Researcher: The surface this nanobody covers is a patch of helices and a loop on the carrier domain of tyrocidine synthase 3 from Brevibacillus parabrevis.

Target: APRSVWEARLAQVWEQVLNVPQVGALDDFFALGGHSLRAMRVLSSMHNEYQVDIPLRILFEKPTIQELAAFIEETA

Starting binder: EVQLVESGGGVVQPGRSLRLSCAASGFTFSSYFMHWVRQAPGKGLEWIGNIGQGGFLIYNPSLKSLVTISRDDSTNTLYLQMNSLRAEDTAIYYCARSDDFSFNIERLLRAMDYWGKGTLVTVSS

Co-folded model of the target and the binder:
Amino acid sequence: APRSVWEARLAQVWEQVLNVPQVGALDDFFALGGHSLRAMRVLSSMHNEYQVDIPLRILFEKPTIQELAAFIEETA
Amino acid sequence: EVQLVESGGGVVQPGRSLRLSCAASGFTFSSYFMHWVRQAPGKGLEWIGNIGQGGFLIYNPSLKSLVTISRDDSTNTLYLQMNSLRAEDTAIYYCARSDDFSFNIERLLRAMDYWGKGTLVTVSS
């Protein structure tokens, strides 16, 4: 289960974009069926809903909910 | 070997429409974000929007109602359709590519590794 507000928000967005019922904090975006188009949908949803900028390259480098939440917390 | 060549610029009357083209070669066109960026006289660069893999479009919100971006992967061509042109749309229009994307415009512009030489659009009566 996600451990922070950002982990919960990311998990919800990933579940919607990837069409999966539950996403854990250590699940890998690309292992769950992510690809470049779905990555863009995540980035766009995070920007539109939460005004958060996540560069696409960061999602490739930090492909888990936990890693990505930490990035957001460090740059927010 | 990467080349981006814009065309379609010229003098056009206010209220008219104009379609710009960007011919791409030397890379796998369908795999990159393709962008339009403009620079008005005496002004900084203004990002217009992009089209990514799978046709995913993101526009500068202030220009979204005035422009349409499309790509034709079979001819390696990027297009910009501009409608209801105004004098403030006078600018050099560049196409550019990137393999990254960011909603931070400064970072996004830095991610653009190849640019065309631009095509001038003058909106004047």

How do they meet?

Modeller: Every structure and binding effect here is computed, not measured. Numbering runs sequentially along each chain, without an antibody scheme. The binder's Phe33 in CDR1, Phe56 in CDR2 and Phe101 in CDR3 gather around target Met40. Also in CDR3, Phe103 lies against target Leu43, Ser44 and His47, while Asp99 and Asp100 pair with target Arg57.

Researcher: How does the mutant with F56E, S102L and R107N bind compared with this starting baseline?

Modeller: Far more weakly, by prediction. In the baseline, Phe56 covers target Leu37, Met40 and Arg41, while Ser102 hydrogen-bonds to target Asp53 and Arg107 forms a salt bridge with it. The mutant has no reliable pose, so its contacts are unknown, but losing both aromatic packing and polar partners could explain the drop.

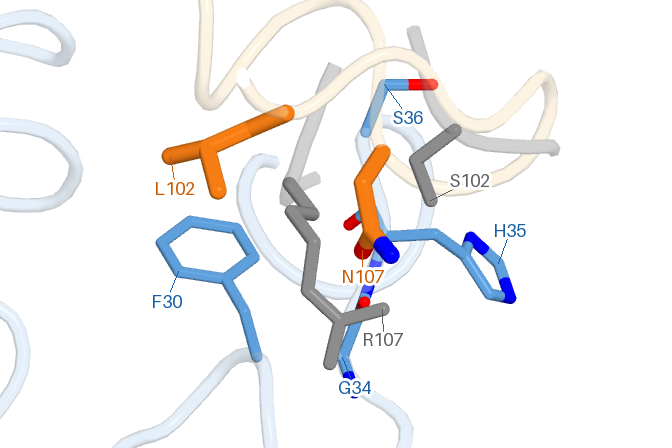
R107N and S102L near target Phe30 and His35, with the old binder overlaid on the new pose; old side chains are gray, new ones orange and target residues blue. Dashes in these pictures mark polar contacts in a single prediction; some don't hold up in repeat predictions, and the text doesn't count them.

Researcher: How would you characterise the impact of D100W, F101L and F103H on the bound state?

Modeller: It is predicted to be greatly destabilised, with no dependable pose. Tryptophan cannot reproduce Asp100's salt bridge and probably forfeits its hydrogen bonds to the backbone of target Leu56 and Arg57. Two packing phenylalanines also go, so no single substitution takes the blame.

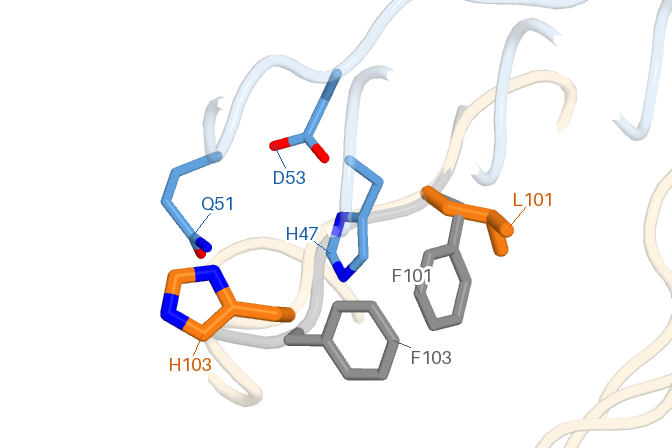
F103H and F101L, overlaid near target His47, Gln51 and Asp53.

Researcher: Were the binder to carry F103K alone, how would it fare?

Modeller: Likely far worse than the baseline, and the prediction cannot place it confidently. A flexible, charged lysine presumably makes a poor replacement for the flat ring against target Leu43 and His47.

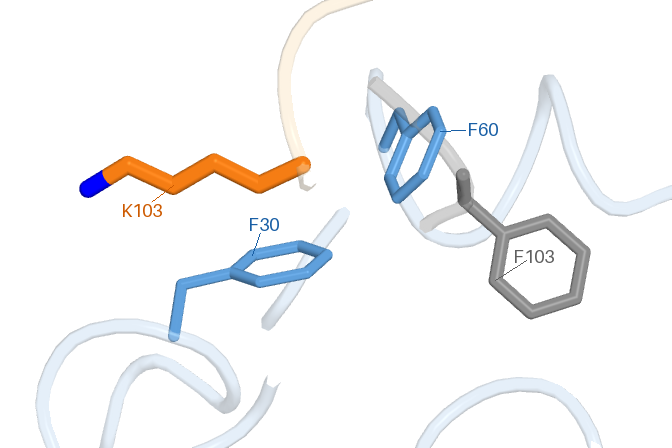
F103K, overlaid near target Phe30 and Phe60.

Researcher: Would you expect G54E, F56Y and F103Y to loosen or tighten the hold?

Modeller: I expect a slight tightening, and this mutant becomes the baseline. Tyr103 keeps the ring's packing and adds a hydrogen bond to target Ser44. Tyr56 still covers target Leu37 and Met40, though no longer Arg41, and Glu54 in CDR2 grazes Leu37, where glycine had no steady contact. The new bond may help, but its share is not isolated.

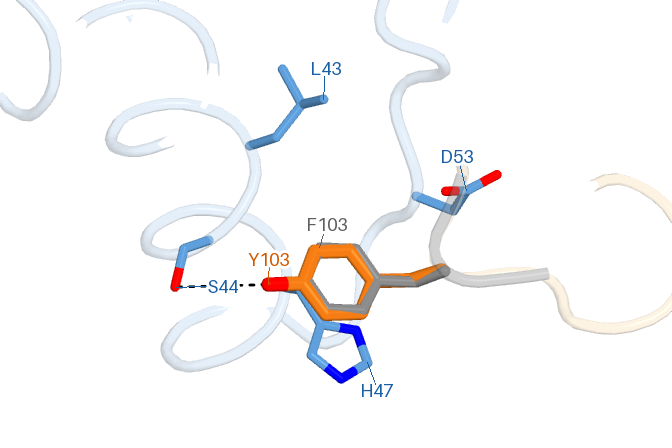
F103Y with target Leu43, Ser44, His47 and Asp53.

Researcher: Is the mutant with F33W, N104K and R107Y a gain or a loss?

Modeller: A large predicted loss, without a trustworthy pose. In the baseline, Phe33 rests on target Met40 and Leu56, Asn104 brushes target Asp53, and Arg107 leans on target Pro55. Tryptophan may crowd the first site, though either CDR3 substitution could be responsible.

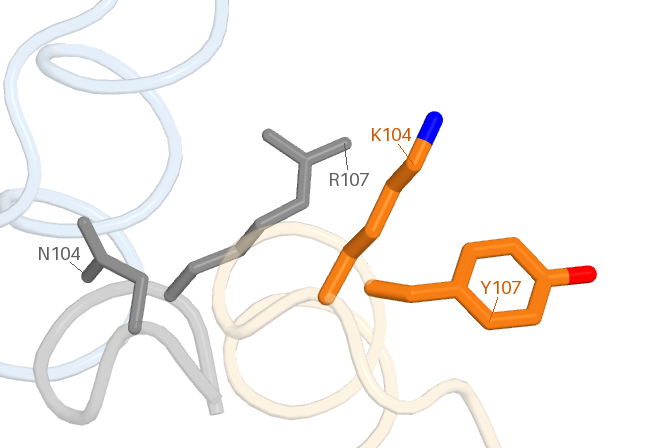
R107Y and N104K, with the old binder overlaid on the new pose.

Researcher: Describe how the mutant with E54Q, D100E and S102H binds.

Modeller: Far more weakly than the baseline, as modelled, and its placement is uncertain. Glu54 has little contact to lose. Glutamate keeps Asp100's charge, but its extra length may spoil the bonds to the target backbone, and histidine may be too big for Ser102's place.

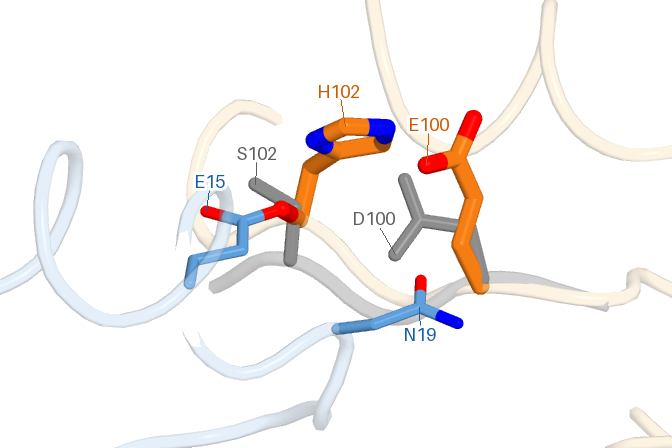
D100E and S102H, overlaid near target Glu15 and Asn19.

Researcher: What does S102Y alone do to the bound state?

Modeller: It strongly destabilises the modelled complex, leaving no convincing pose. Serine fits against target Pro55 while bonding to Asp53, and I infer that this spot lacks room for a ring.

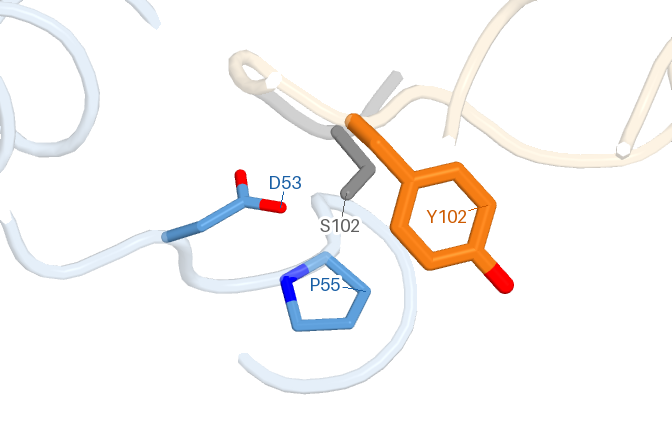
S102Y with target Asp53 and Pro55.

Researcher: How would a binder carrying Q53L, Y103T and N104H fare?

Modeller: Far worse than the baseline is the expectation. Leucine cannot keep the hydrogen bond from CDR2's Gln53 to target Ser36, threonine lacks Tyr103's broad packing face, and histidine replaces a light contact with target Asp53. Without a credible pose, these are only possible causes.

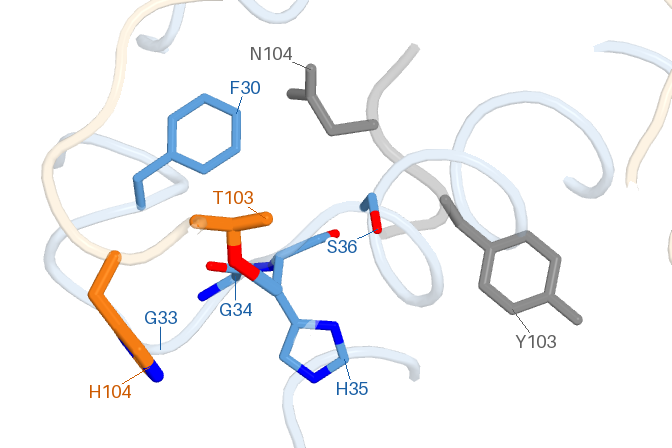
Y103T and N104H, overlaid near target Phe30, His35 and Ser36.

Researcher: Would reverting with Y56F change the hold?

Modeller: No, the predicted hold is about the same, and the baseline keeps Tyr56. Either ring covers target Leu37 and Met40, so the hydroxyl seems dispensable. The binder's Gln53 loses its bond to target Ser36 at no evident cost.

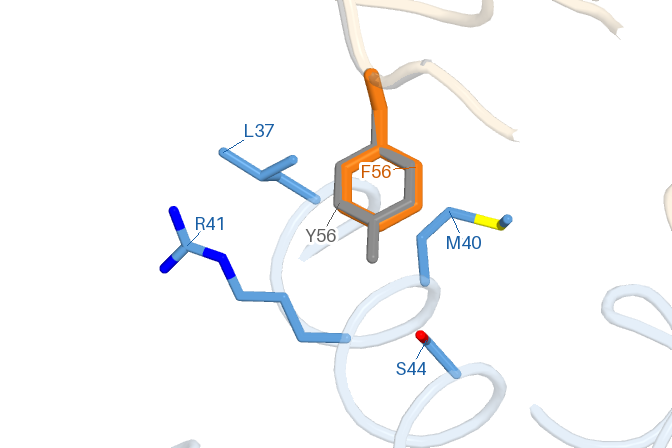
Y56F with target Leu37, Met40, Arg41 and Ser44.

Researcher: In your view, are Y56F, I58F and Y103W together a gain or a loss?

Modeller: Seemingly a heavy loss, with no clear computed pose. Y56F is neutral alone, which points toward the enlargements. Ile58 in CDR2 only skims target Met40, and tryptophan may overfill Tyr103's site on the target helix.

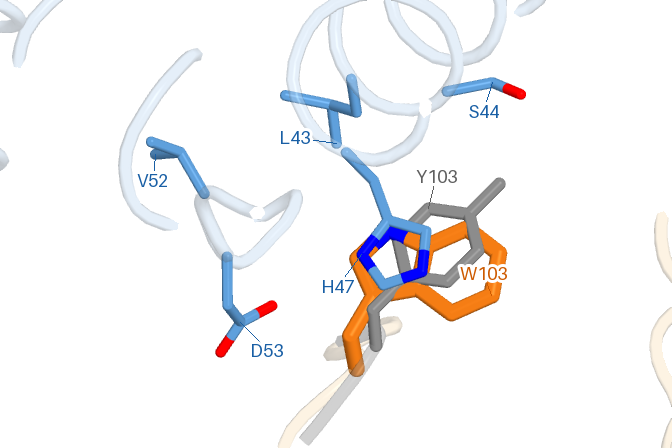
Y103W with target Leu43, Ser44, His47 and Asp53.

Researcher: How does binding with Y56F, S102Y and Y103F compare with the baseline?

Modeller: It is predicted to be much weaker, and the pose is unresolved. Both phenylalanines pack against the target in the starting design, whereas S102Y is damaging alone, so crowding near target Asp53 and Pro55 is the likeliest cause.

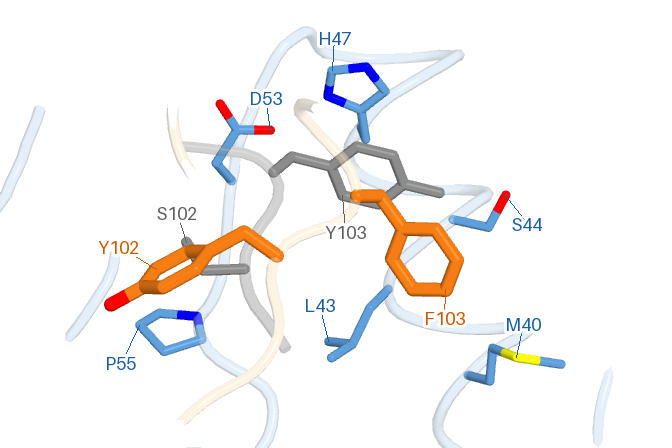
Y103F and S102Y with target Leu43, His47, Asp53 and Pro55.

Researcher: How would you characterise the effect of S102T on the bound state?

Modeller: It is slightly stabilised in the prediction, and Thr102 joins the baseline. Threonine stays against target Pro55 but drops serine's hydrogen bond to Asp53. Binder Asn104 now settles against Asp53, while Tyr103 loses its backbone bond there and Gln53 its bond to target Ser36. Snugger packing may compensate, but the contacts do not clearly explain the gain.

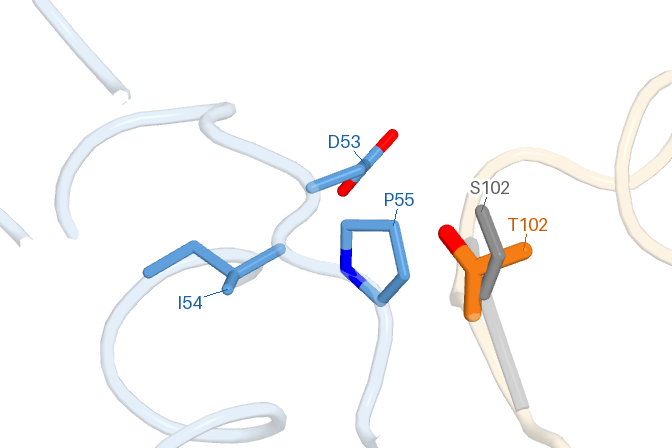
S102T with target Asp53, Ile54 and Pro55.

Researcher: Were it to carry Y56F, T102Y and Y103W, how would the binder fare?

Modeller: Likely much worse, with no firm pose predicted. Tyrosine replaces the compact threonine beside target Pro55, and the neighbouring ring on target Leu43 and His47 grows too. Excess bulk is again a plausible reading.

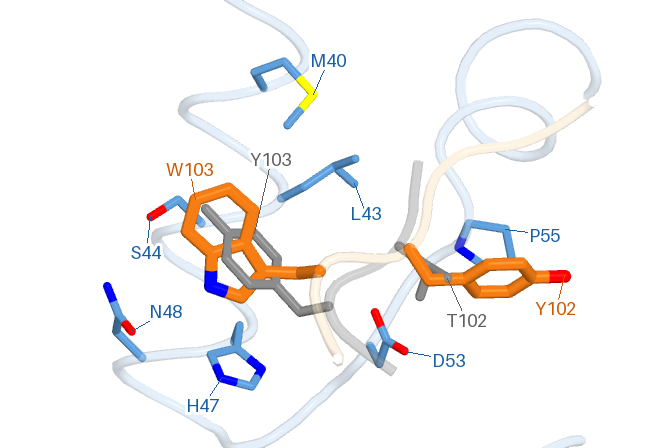
Y103W and T102Y with target Leu43, His47, Asp53 and Pro55.

Researcher: Would G55D, T102S and Y103F loosen or tighten the hold?

Modeller: Neither: the computed hold is about unchanged, so the baseline stays. Ser102 and the Phe103 backbone regain hydrogen bonds to target Asp53, Arg107 pairs with it, and Tyr56 bonds to target Ser44. However, Asn104's packing and Asp99's salt bridge disappear, perhaps cancelling the benefit. Asp55 in CDR2, like glycine, makes no lasting contact.

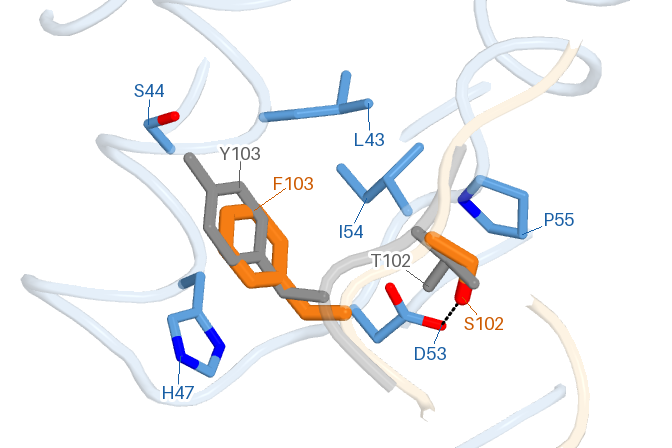
Y103F and T102S with target Leu43, His47, Asp53 and Pro55.

Researcher: Is E54W a gain or a loss?

Modeller: A slight predicted loss, so Glu54 stays. Tryptophan spreads over target Ser36, Leu37 and Met40, where glutamate hardly reaches Leu37. Yet the binder loses Asp99's salt bridge and Asn104's packing, suggesting that added contact in CDR2 can come at CDR3's expense.

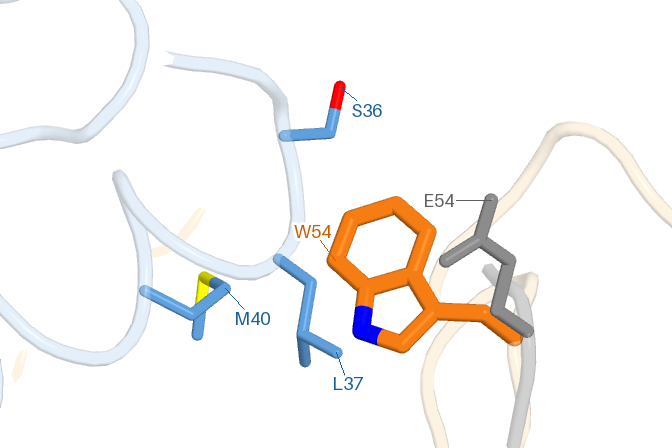
E54W with target Ser36, Leu37 and Met40.

Researcher: Describe how the mutant with Q53E, G55D and R107A binds.

Modeller: More tightly, by prediction, and it becomes the baseline. Glu53 hydrogen-bonds to target Ser36, which glutamine had stopped engaging. Asp55 has no steady contact, Ala107 gives up arginine's faint touch on target Pro55, and Asp99's salt bridge goes. A carboxylate is a good acceptor for a serine hydroxyl, but all three substitutions also make the binder more negative, and their effects cannot be separated.

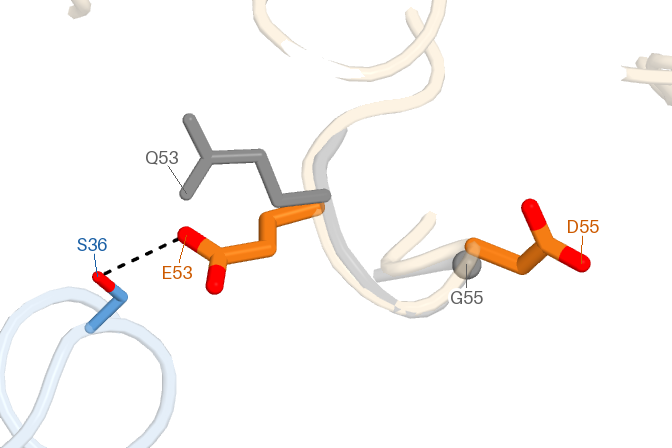
Q53E and G55D with target Ser36.

Researcher: What is the impact of Y56K, T102N and Y103K on the bound state?

Modeller: It is severely destabilised in the prediction, with no assured pose. Lysines replace the rings covering target Leu37, Met40 and Leu43, probably a poor match for those nonpolar side chains. Asparagine may also fit less well than threonine against target Pro55.

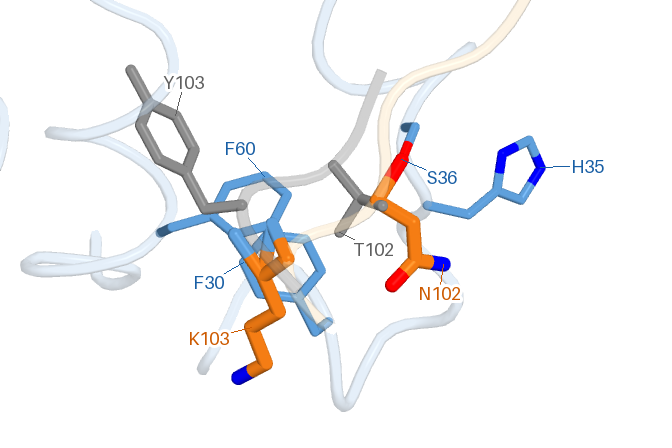
Y103K and T102N, overlaid near target Phe30, His35, Ser36 and Phe60.

Researcher: Which design is best overall?

Modeller: The one carrying Q53E, G54E, G55D, F56Y, S102T, F103Y and R107A. It is predicted to bind far better than the start, with moderate confidence in its interface.

Its sequence: EVQLVESGGGVVQPGRSLRLSCAASGFTFSSYFMHWVRQAPGKGLEWIGNIGEEDYLIYNPSLKSLVTISRDDSTNTLYLQMNSLRAEDTAIYYCARSDDFTYNIEALLRAMDYWGKGTLVTVSS

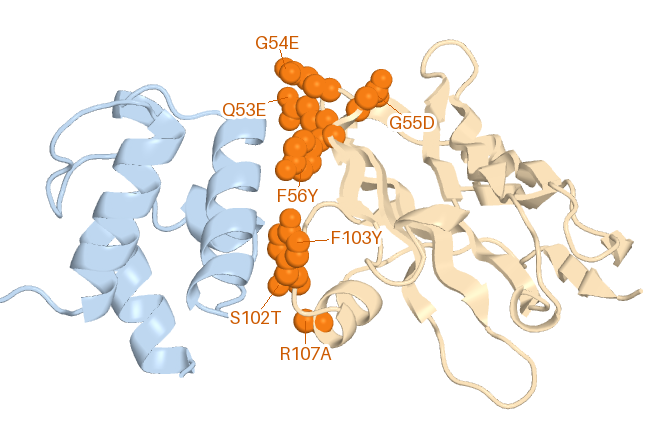
The final complex, with the target pale blue, the binder pale orange and side chains that differ from the start as orange spheres.

Researcher: What does this target want from a binder?

Modeller: The predictions favor aromatic cover for its nonpolar helical surface: binder Phe33 and Phe101 on target Met40, and phenylalanine or tyrosine at binder positions 56 and 103, over target Leu37 and Leu43 respectively. Binder position 102 suits a small residue beside target Pro55, with threonine slightly ahead of serine.

The favored polar contacts run from binder Asp100 to target Arg57 and the nearby backbone, from Asn104 to target Asp53, and from Glu53 to target Ser36. The salt bridges from binder Asp99 and Arg107 appear dispensable.

The predictions argue most directly against lysine at 103 and tyrosine at 102. Tryptophan at 103, a charge at 56 and replacement of Asp100 also look unfavorable, though they appear only alongside other substitutions.